User: Which surface of the target does this nanobody cover? The target is a DUF1491 domain-containing protein from Rhodospirillales.

Target sequence: MKTIRIKTEIWIKAHLRVCDRNLLPAVIRRRGDPDAGSILIKLDRLDGTCVILTRCQTVDGEQAWVKAFGELTSLDIDGEAYIAKQIALDPDIWLLEIEDPNAKYEIDGVLI

Starting nanobody: DVQLVESGGGLVQAGGSLRVSCAASGRTFGLLAMGWFRQAPGKEREFVAAIIVIDGETYYADSVKGRFTISRDSAKNTVYLQMNSLKPEDTAVYYCAAIDVSGVGSVNSPSAYAYWGQGTQVTVSS

Backbone model:
Amino acid sequence: MKTIRIKTEIWIKAHLRVCDRNLLPAVIRRRGDPDAGSILIKLDRLDGTCVILTRCQTVDGEQAWVKAFGELTSLDIDGEAYIAKQIALDPDIWLLEIEDPNAKYEIDGVLI
Amino acid sequence: DVQLVESGGGLVQAGGSLRVSCAASGRTFGLLAMGWFRQAPGKEREFVAAIIVIDGETYYADSVKGRFTISRDSAKNTVYLQMNSLKPEDTAVYYCAAIDVSGVGSVNSPSAYAYWGQGTQVTVSS
Repeated sequence: MKTIRIKTEIWIKAHLRVCDRNLLPAVIRRRGDPDAGSILIKLDRLDGTCVILTRCQTVDGEQAWVKAFGELTSLDIDGEAYIAKQIALDPDIWLLEIEDPNAKYEIDGVLI
Repeated sequence: DVQLVESGGGLVQAGGSLRVSCAASGRTFGLLAMGWFRQAPGKEREFVAAIIVIDGETYYADSVKGRFTISRDSAKNTVYLQMNSLKPEDTAVYYCAAIDVSGVGSVNSPSAYAYWGQGTQVTVSS
């Protein structure tokens, strides 16, 4: 089966509108490659902790999300260090930050 | 939740034209990826066309390129499929499908879509 994927920039644009509809302040901290860039999402708990989501691709070609620190939140300083490392490894990556103090954010798609 | 209602199907002679419509109920029309799929008797459901509502980007199966046009009317929360130069092999039930665009993987895969209409029959006589 020949798959057709939407551009990363379009996904980001749509997701920001979903966040706005759900009253979650969201901002693009870093723009990446508009066609095929990977995505990091930082969920800021506004209490010195955060959750980092990274995007991956299953063997079926579907998009999926992984919590970079597993089921645990991380200290903000550790989350920012992880982000800096990922950007150094992949300069085409996008960074989206969402204020989610009440842990209400639900990612669109599969979370592994 | 999104509810989809197709309309506009019918009987048409080969070489003719027909427009089918899909009305979406809900507050999320501008955030949808919407597609048309078709299924002939004894065959698998196949991709026809898709549109990303937020920017209007369109996709077509090779078998319909140049003959079919997908479009949107955001004021009516409706997607259209204009089918020109119809052939007997276009005979099928045409299904409208939708998903929030941020959750779509492959726009041409039926499994990528969360919401489906009941279908509308298009019959092209020779």

Expert: It covers the target's N-terminal loop, Met1 to Lys7, the helix that follows, and nearby Asp108. Numbering runs sequentially along each chain, without an antibody scheme. All structures and binding effects here are computed, not measured.

User: The first round edits the binder's Phe29 to Trp in CDR1, plus Ser102 to Ala and Ser106 to Ile in CDR3. What happens?

Expert: Phe29 has no stable contact. Ser102 hydrogen-bonds to the target's Trp11 and Asp108 and touches His15, while Ser106 rests on target Thr3. Predicted affinity increases greatly, making this the baseline, the design that new edits are built on and compared with.

Trp29 reaches target Val18 and Arg21, Ala102 keeps only packing against Asp108, and Ile106 spans Thr3 and Arg5. The pose shifts: binder Leu32 meets target Ile6 and Trp11, and binder Val101 takes over the backbone hydrogen bond to Trp11. Added hydrophobic burial may explain the gain, but no single edit can claim it.

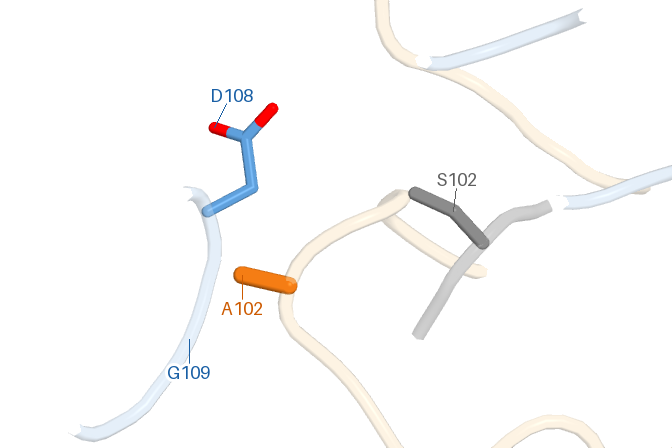
Ser102 to Ala near target Asp108 and Gly109, with the old binder laid onto the new pose, the old side chain gray, the new one orange and target residues blue. Here and below, any dashes link polar atoms that lie close in one sampled model; the text goes by what most predictions agree on, which may be fewer bonds.

User: What about Gly30 to Tyr with Ile54 to Gln?

Expert: Gly30 grazes target Val18, and Ile54, in CDR2, lies against the helix at Lys13, Ala14 and Arg17. The pair is predicted to be neutral, so the baseline stays. Tyr30 packs against Val18, while Gln54 touches Ile10 and Lys13 and hydrogen-bonds to Arg17. These gains may just offset the lost Ala14 contact.

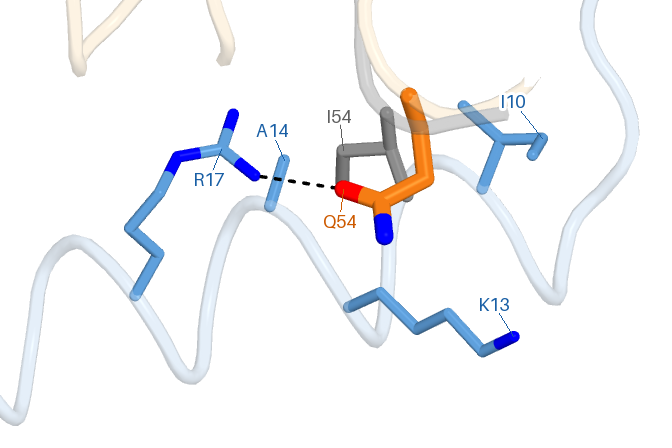
Ile54 to Gln beside target Ile10, Lys13, Ala14 and Arg17.

User: And Val107 to Ile?

Expert: This CDR3 valine pairs its backbone with target Ile4 and nestles against Ile4 and Ile6. Predicted affinity is essentially unchanged, and the edit is not kept. Isoleucine makes the same contacts, so its extra carbon seems to add little.

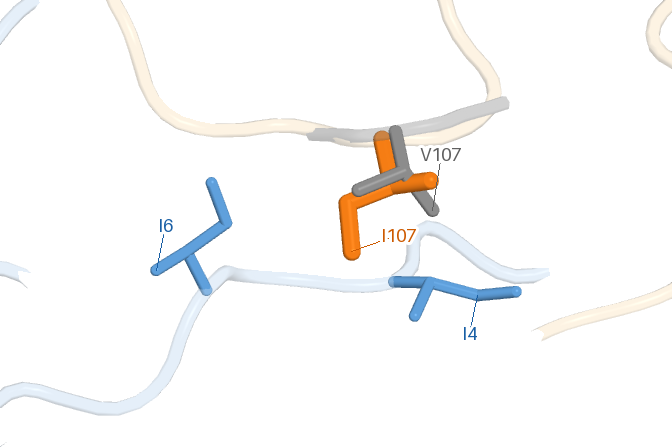
Val107 to Ile beside target Ile4 and Ile6.

User: How do Ile52 to Leu, Ile54 to Glu and Ile106 to Gln fare together?

Expert: Ile52 touches target Ile6 and Ile10, Ile54 covers Lys13, Ala14 and Arg17, and Ile106 covers Thr3 and Arg5. Predicted affinity decreases sharply, and the baseline holds. Glu54 forms a salt bridge with Arg17 but leaves Ala14, Leu52 loses Ile6, and Gln106 trades Arg5 for Ile4. An exposed salt bridge probably cannot repay so much disturbed nonpolar packing.

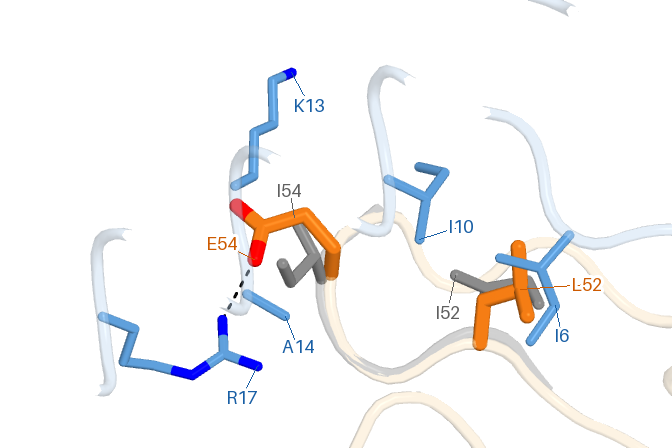
Ile54 to Glu and Ile52 to Leu, with target Ile6, Ile10, Lys13, Ala14 and Arg17.

User: What follows from Ile54 to Tyr and Val104 to Ile?

Expert: Ile54 sits on that same helix patch, and Val104, in CDR3, only brushes target Glu62. The combination is predicted to be deleterious and is dropped. Tyr54 keeps the same three partners, and Ile104 reaches target Gln63 and Ala64. These contacts don't explain the loss.

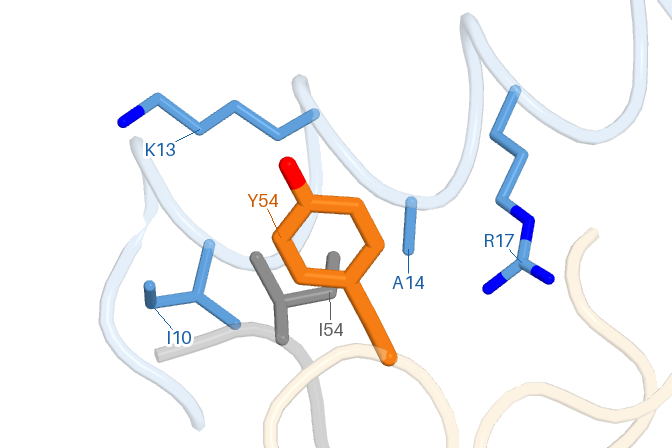
Ile54 to Tyr beside target Ile10, Lys13, Ala14 and Arg17.

User: What does the binder's Asn108 to Glu do?

Expert: This CDR3 asparagine hydrogen-bonds to the backbone of target Lys2 and Ile4. Predicted affinity decreases, so Asn stays. Glu108 still touches the loop and bonds to Ile4 but loses the Lys2 bond, and binder Ile52 slips off target Ile6. An amide can both donate and accept hydrogen bonds, whereas a carboxylate only accepts, which likely suits exposed backbone less well.

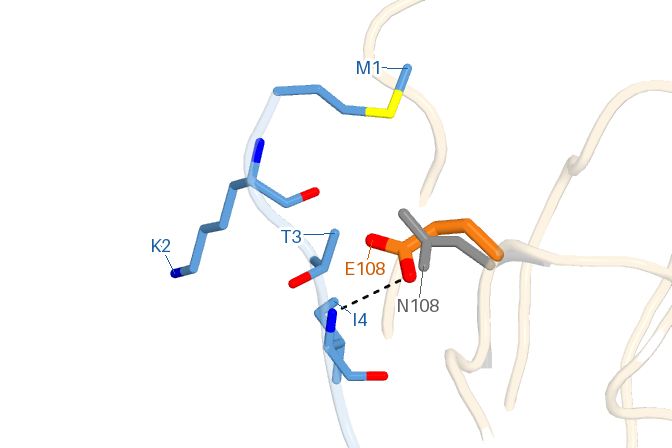
Asn108 to Glu beside target Met1, Lys2, Thr3 and Ile4.

User: Take Gly30 to Lys, Tyr59 to Ile and Val101 to Ala.

Expert: Gly30 skims target Val18, and Tyr59, in CDR2, leans on Ile4. Val101 touches target Trp11, Ala14 and Asp108, with its backbone bonded to Trp11. The set is predicted to be deleterious and is discarded. Lys30 adds little contact, Ile59 hardly reaches Ile4, and Ala101 keeps the bond but packs only against Asp108. The two smaller side chains plausibly leave gaps.

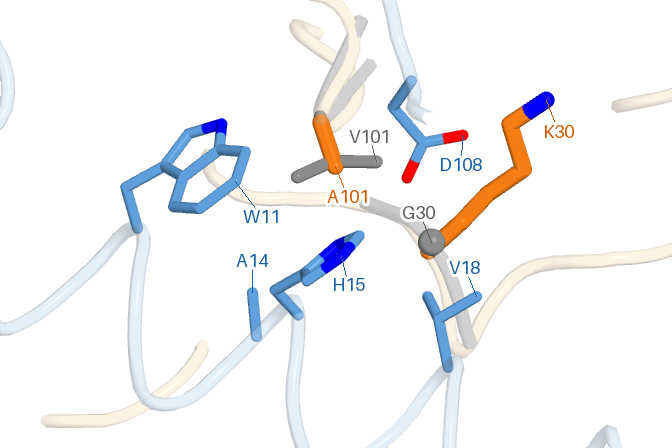
Val101 to Ala and Gly30 to Lys, with target Trp11, Ala14, His15, Val18 and Asp108.

User: And Ala114 to Asn?

Expert: Ala114, in CDR3, has no lasting contact with the target. The edit is predicted to be beneficial and joins the baseline. Asn114 has no such contact either, and binder Trp29 loses its packing on target Val18, so the contacts offer no explanation. An effect on loop shape is possible.

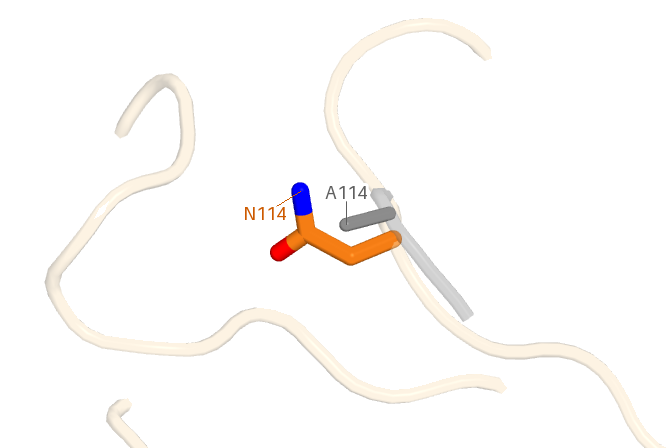
Ala114 to Asn, with no target residue close enough to draw.

User: How does Val107 to Ile do on this baseline?

Expert: Val107 still pairs with target Ile4 and touches Ile4 and Ile6. The edit is again predicted to be neutral and is left out. Ile107 keeps those contacts and binder Trp29 regains target Val18. Either branched side chain appears to fit.

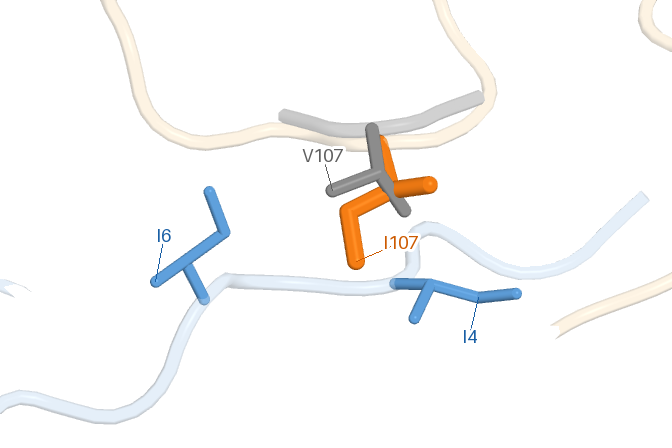
Val107 to Ile against target Ile4 and Ile6.

User: What about Ile106 to Tyr?

Expert: Ile106 lies across target Thr3 and Arg5. Predicted affinity decreases steeply, so the baseline is unchanged. Tyr106 keeps both partners and adds Ile4, but binder Ile52 loses target Ile6 and binder Asp55 loses target Ile10. The ring may push CDR2 out of position.

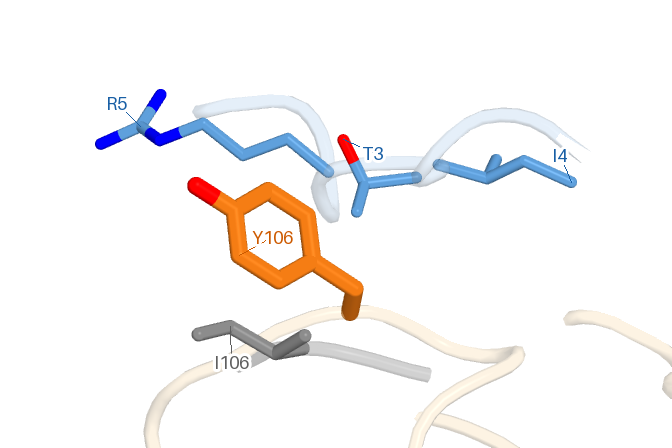
Ile106 to Tyr beside target Thr3, Ile4 and Arg5.

User: Suppose the edits are Glu57 to Ile, Tyr59 to Thr and Asn108 to Ile.

Expert: Glu57, in CDR2, forms a salt bridge with target Lys7, Tyr59 touches Ile4, and the binder's Asn108 bonds to the loop's backbone. Together they are predicted to be strongly deleterious, and none is kept. The complex has no reliable modelled arrangement, so new contacts cannot be described. Isoleucine can make neither side-chain polar interaction, a plausible cause, though the edits' effects cannot be separated.

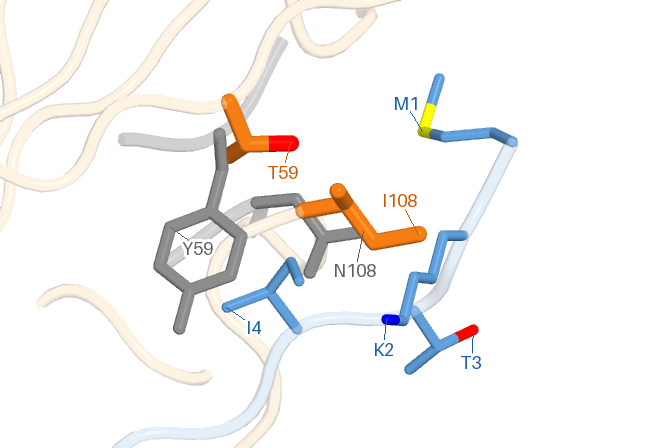
Asn108 to Ile and Tyr59 to Thr, with target Met1, Lys2, Thr3 and Ile4.

User: And Gly30 to Ser?

Expert: Gly30 has only its faint contact with target Val18. Predicted affinity increases, and Ser30 enters the baseline. It is just as marginal a partner for Val18, so contacts don't account for the gain. Serine might steady CDR1, being less flexible than glycine.

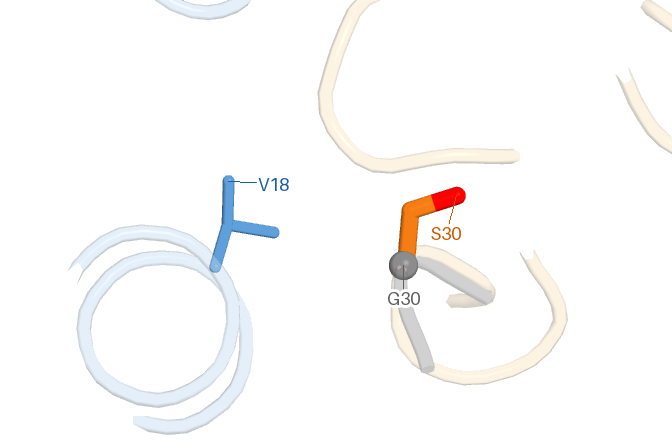
Gly30 to Ser near target Val18.

User: What comes of Leu32 to Phe with Ile54 to Leu?

Expert: Leu32, in CDR1, fits against target Ile6, Ile10 and Trp11, and Ile54 now touches Lys13 and Ala14. A large decrease in affinity is predicted, and both edits are set aside. Phe32 keeps Ile6 but exchanges Ile10 and Trp11 for Ala14, while Leu54 exchanges Ala14 for Arg17. The pose moves, and binder Val101 loses its bond to target Trp11. Shape seems to matter here as well as hydrophobicity.

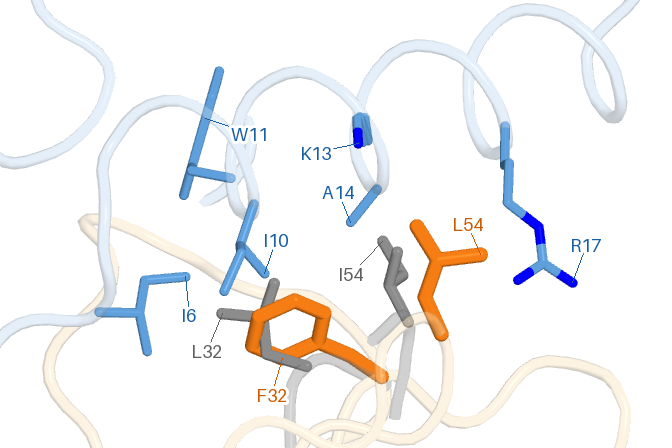
Ile54 to Leu and Leu32 to Phe, with target Ile6, Ile10, Trp11, Lys13, Ala14 and Arg17.

User: How about Asp55 to Leu?

Expert: Asp55, in CDR2, rests against target Ile10. The edit is predicted to be highly deleterious, so Asp remains. Leu55 touches Ile10 and Lys13, and added contact alone doesn't explain the drop. Aspartate may support the CDR2 turn or complement the positive charges on this helix.

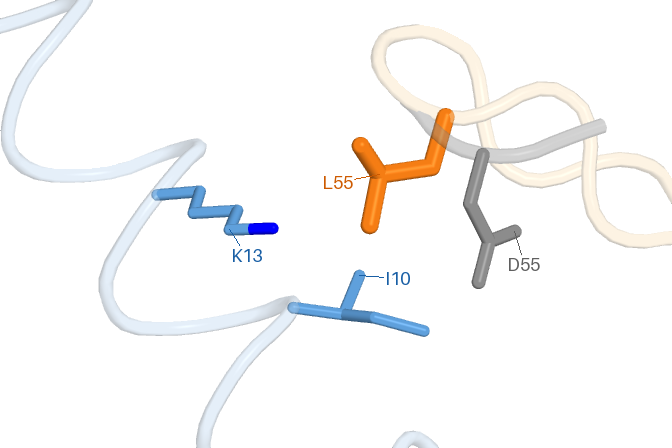
Asp55 to Leu beside target Ile10 and Lys13.

User: Consider Val53 to Arg, Tyr59 to Val and Ile106 to Thr.

Expert: Val53, in CDR2, just grazes target Arg17, Tyr59 meets Ile4, and Ile106 covers Thr3 and Arg5. Predicted affinity decreases greatly, and the baseline stands. The binder's placement is too uncertain to read contacts from. Charge repulsion near Arg17 or reduced packing along the loop could each contribute.

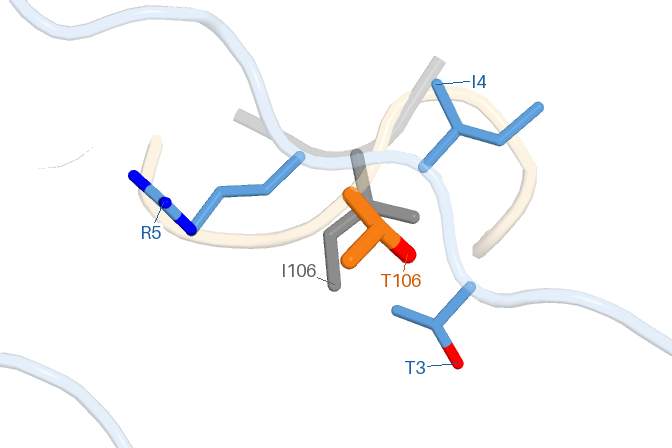
Ile106 to Thr beside target Thr3, Ile4 and Arg5.

User: What about Ile99 to Leu together with Val107 to Ile?

Expert: Ile99, in CDR3, scarcely reaches target Ile6, while Val107 holds Ile4 and Ile6. The pair is predicted to be beneficial and becomes the baseline. Leu99 packs against Ile6, Ile107 keeps valine's contacts, and binder Val101 gains packing on target Trp11 and His15. Since Ile107 alone is predicted to be neutral on earlier baselines, Leu99 may seat the loop better, but it is never tried by itself.

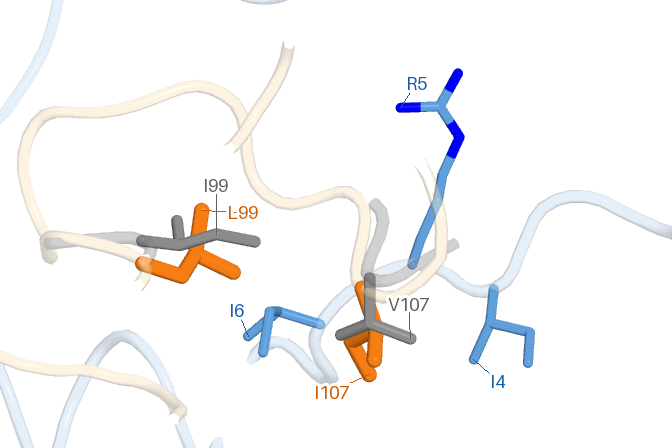
Val107 to Ile and Ile99 to Leu, with target Ile4, Arg5 and Ile6.

User: And Val101 to Tyr?

Expert: Val101 sits among target Trp11, Ala14, His15 and Asp108. Predicted affinity decreases by a wide margin, so valine stays. Tyr101 keeps the backbone bond to Trp11, reaches Val18 and hydrogen-bonds to Asp108, but loses packing on Trp11 and Ala14. The ring is probably too large for the hollow that valine fills.

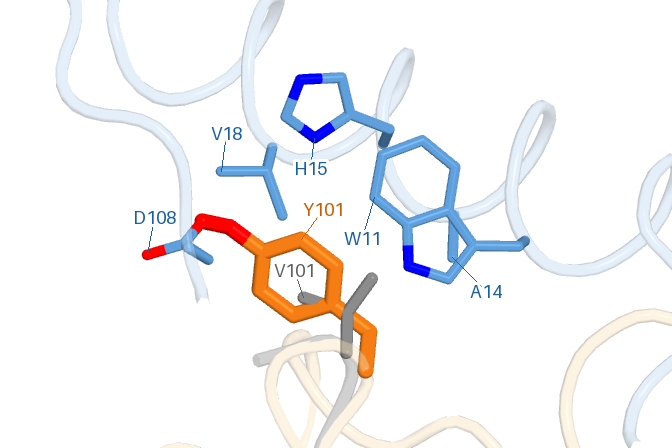
Val101 to Tyr among target Trp11, Ala14, His15, Val18 and Asp108.

User: Which design comes out best overall?

Expert: The one carrying Phe29 to Trp, Gly30 to Ser, Ile99 to Leu, Ser102 to Ala, Ser106 to Ile, Val107 to Ile and Ala114 to Asn. Its predicted affinity is far above the starting design's, and its interface is confidently modelled.

Final nanobody: DVQLVESGGGLVQAGGSLRVSCAASGRTWSLLAMGWFRQAPGKEREFVAAIIVIDGETYYADSVKGRFTISRDSAKNTVYLQMNSLKPEDTAVYYCAALDVAGVGIINSPSAYNYWGQGTQVTVSS

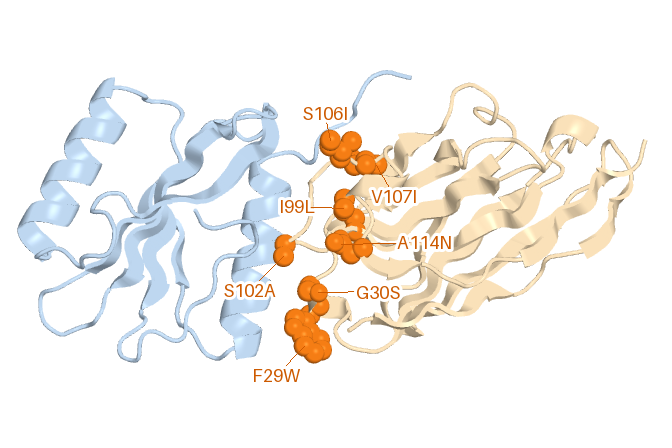
The whole final complex, with the target pale blue, the binder pale orange and side chains that differ from the start as orange spheres.

User: So what does this target want from a binder?

Expert: Along the target's N-terminal loop, the predictions favor backbone pairing through binder Gly105 and position 107, which takes Val or Ile, with Ile106 packed alongside and Asn108 bonding to the target backbone. Binder Tyr59 covers target Ile4, and binder Glu57 pairs with target Lys7.

Around target Ile6, Ile10, Trp11 and Ala14, they favor medium-sized aliphatic side chains: binder Leu32, Ile52, Ile54, Leu99 and Val101. Binder Trp29 covers the helix at Arg17, Val18 and Arg21. Support for several of these comes only from grouped edits. Binder Ser30 and Asn114 are also favored, for reasons the contacts don't reveal.

The predictions argue against tyrosine at binder positions 101 and 106, glutamate at 108 and leucine at 55, and, less directly, against shrinking Tyr59. Extra contacts tend not to pay when they displace existing packing.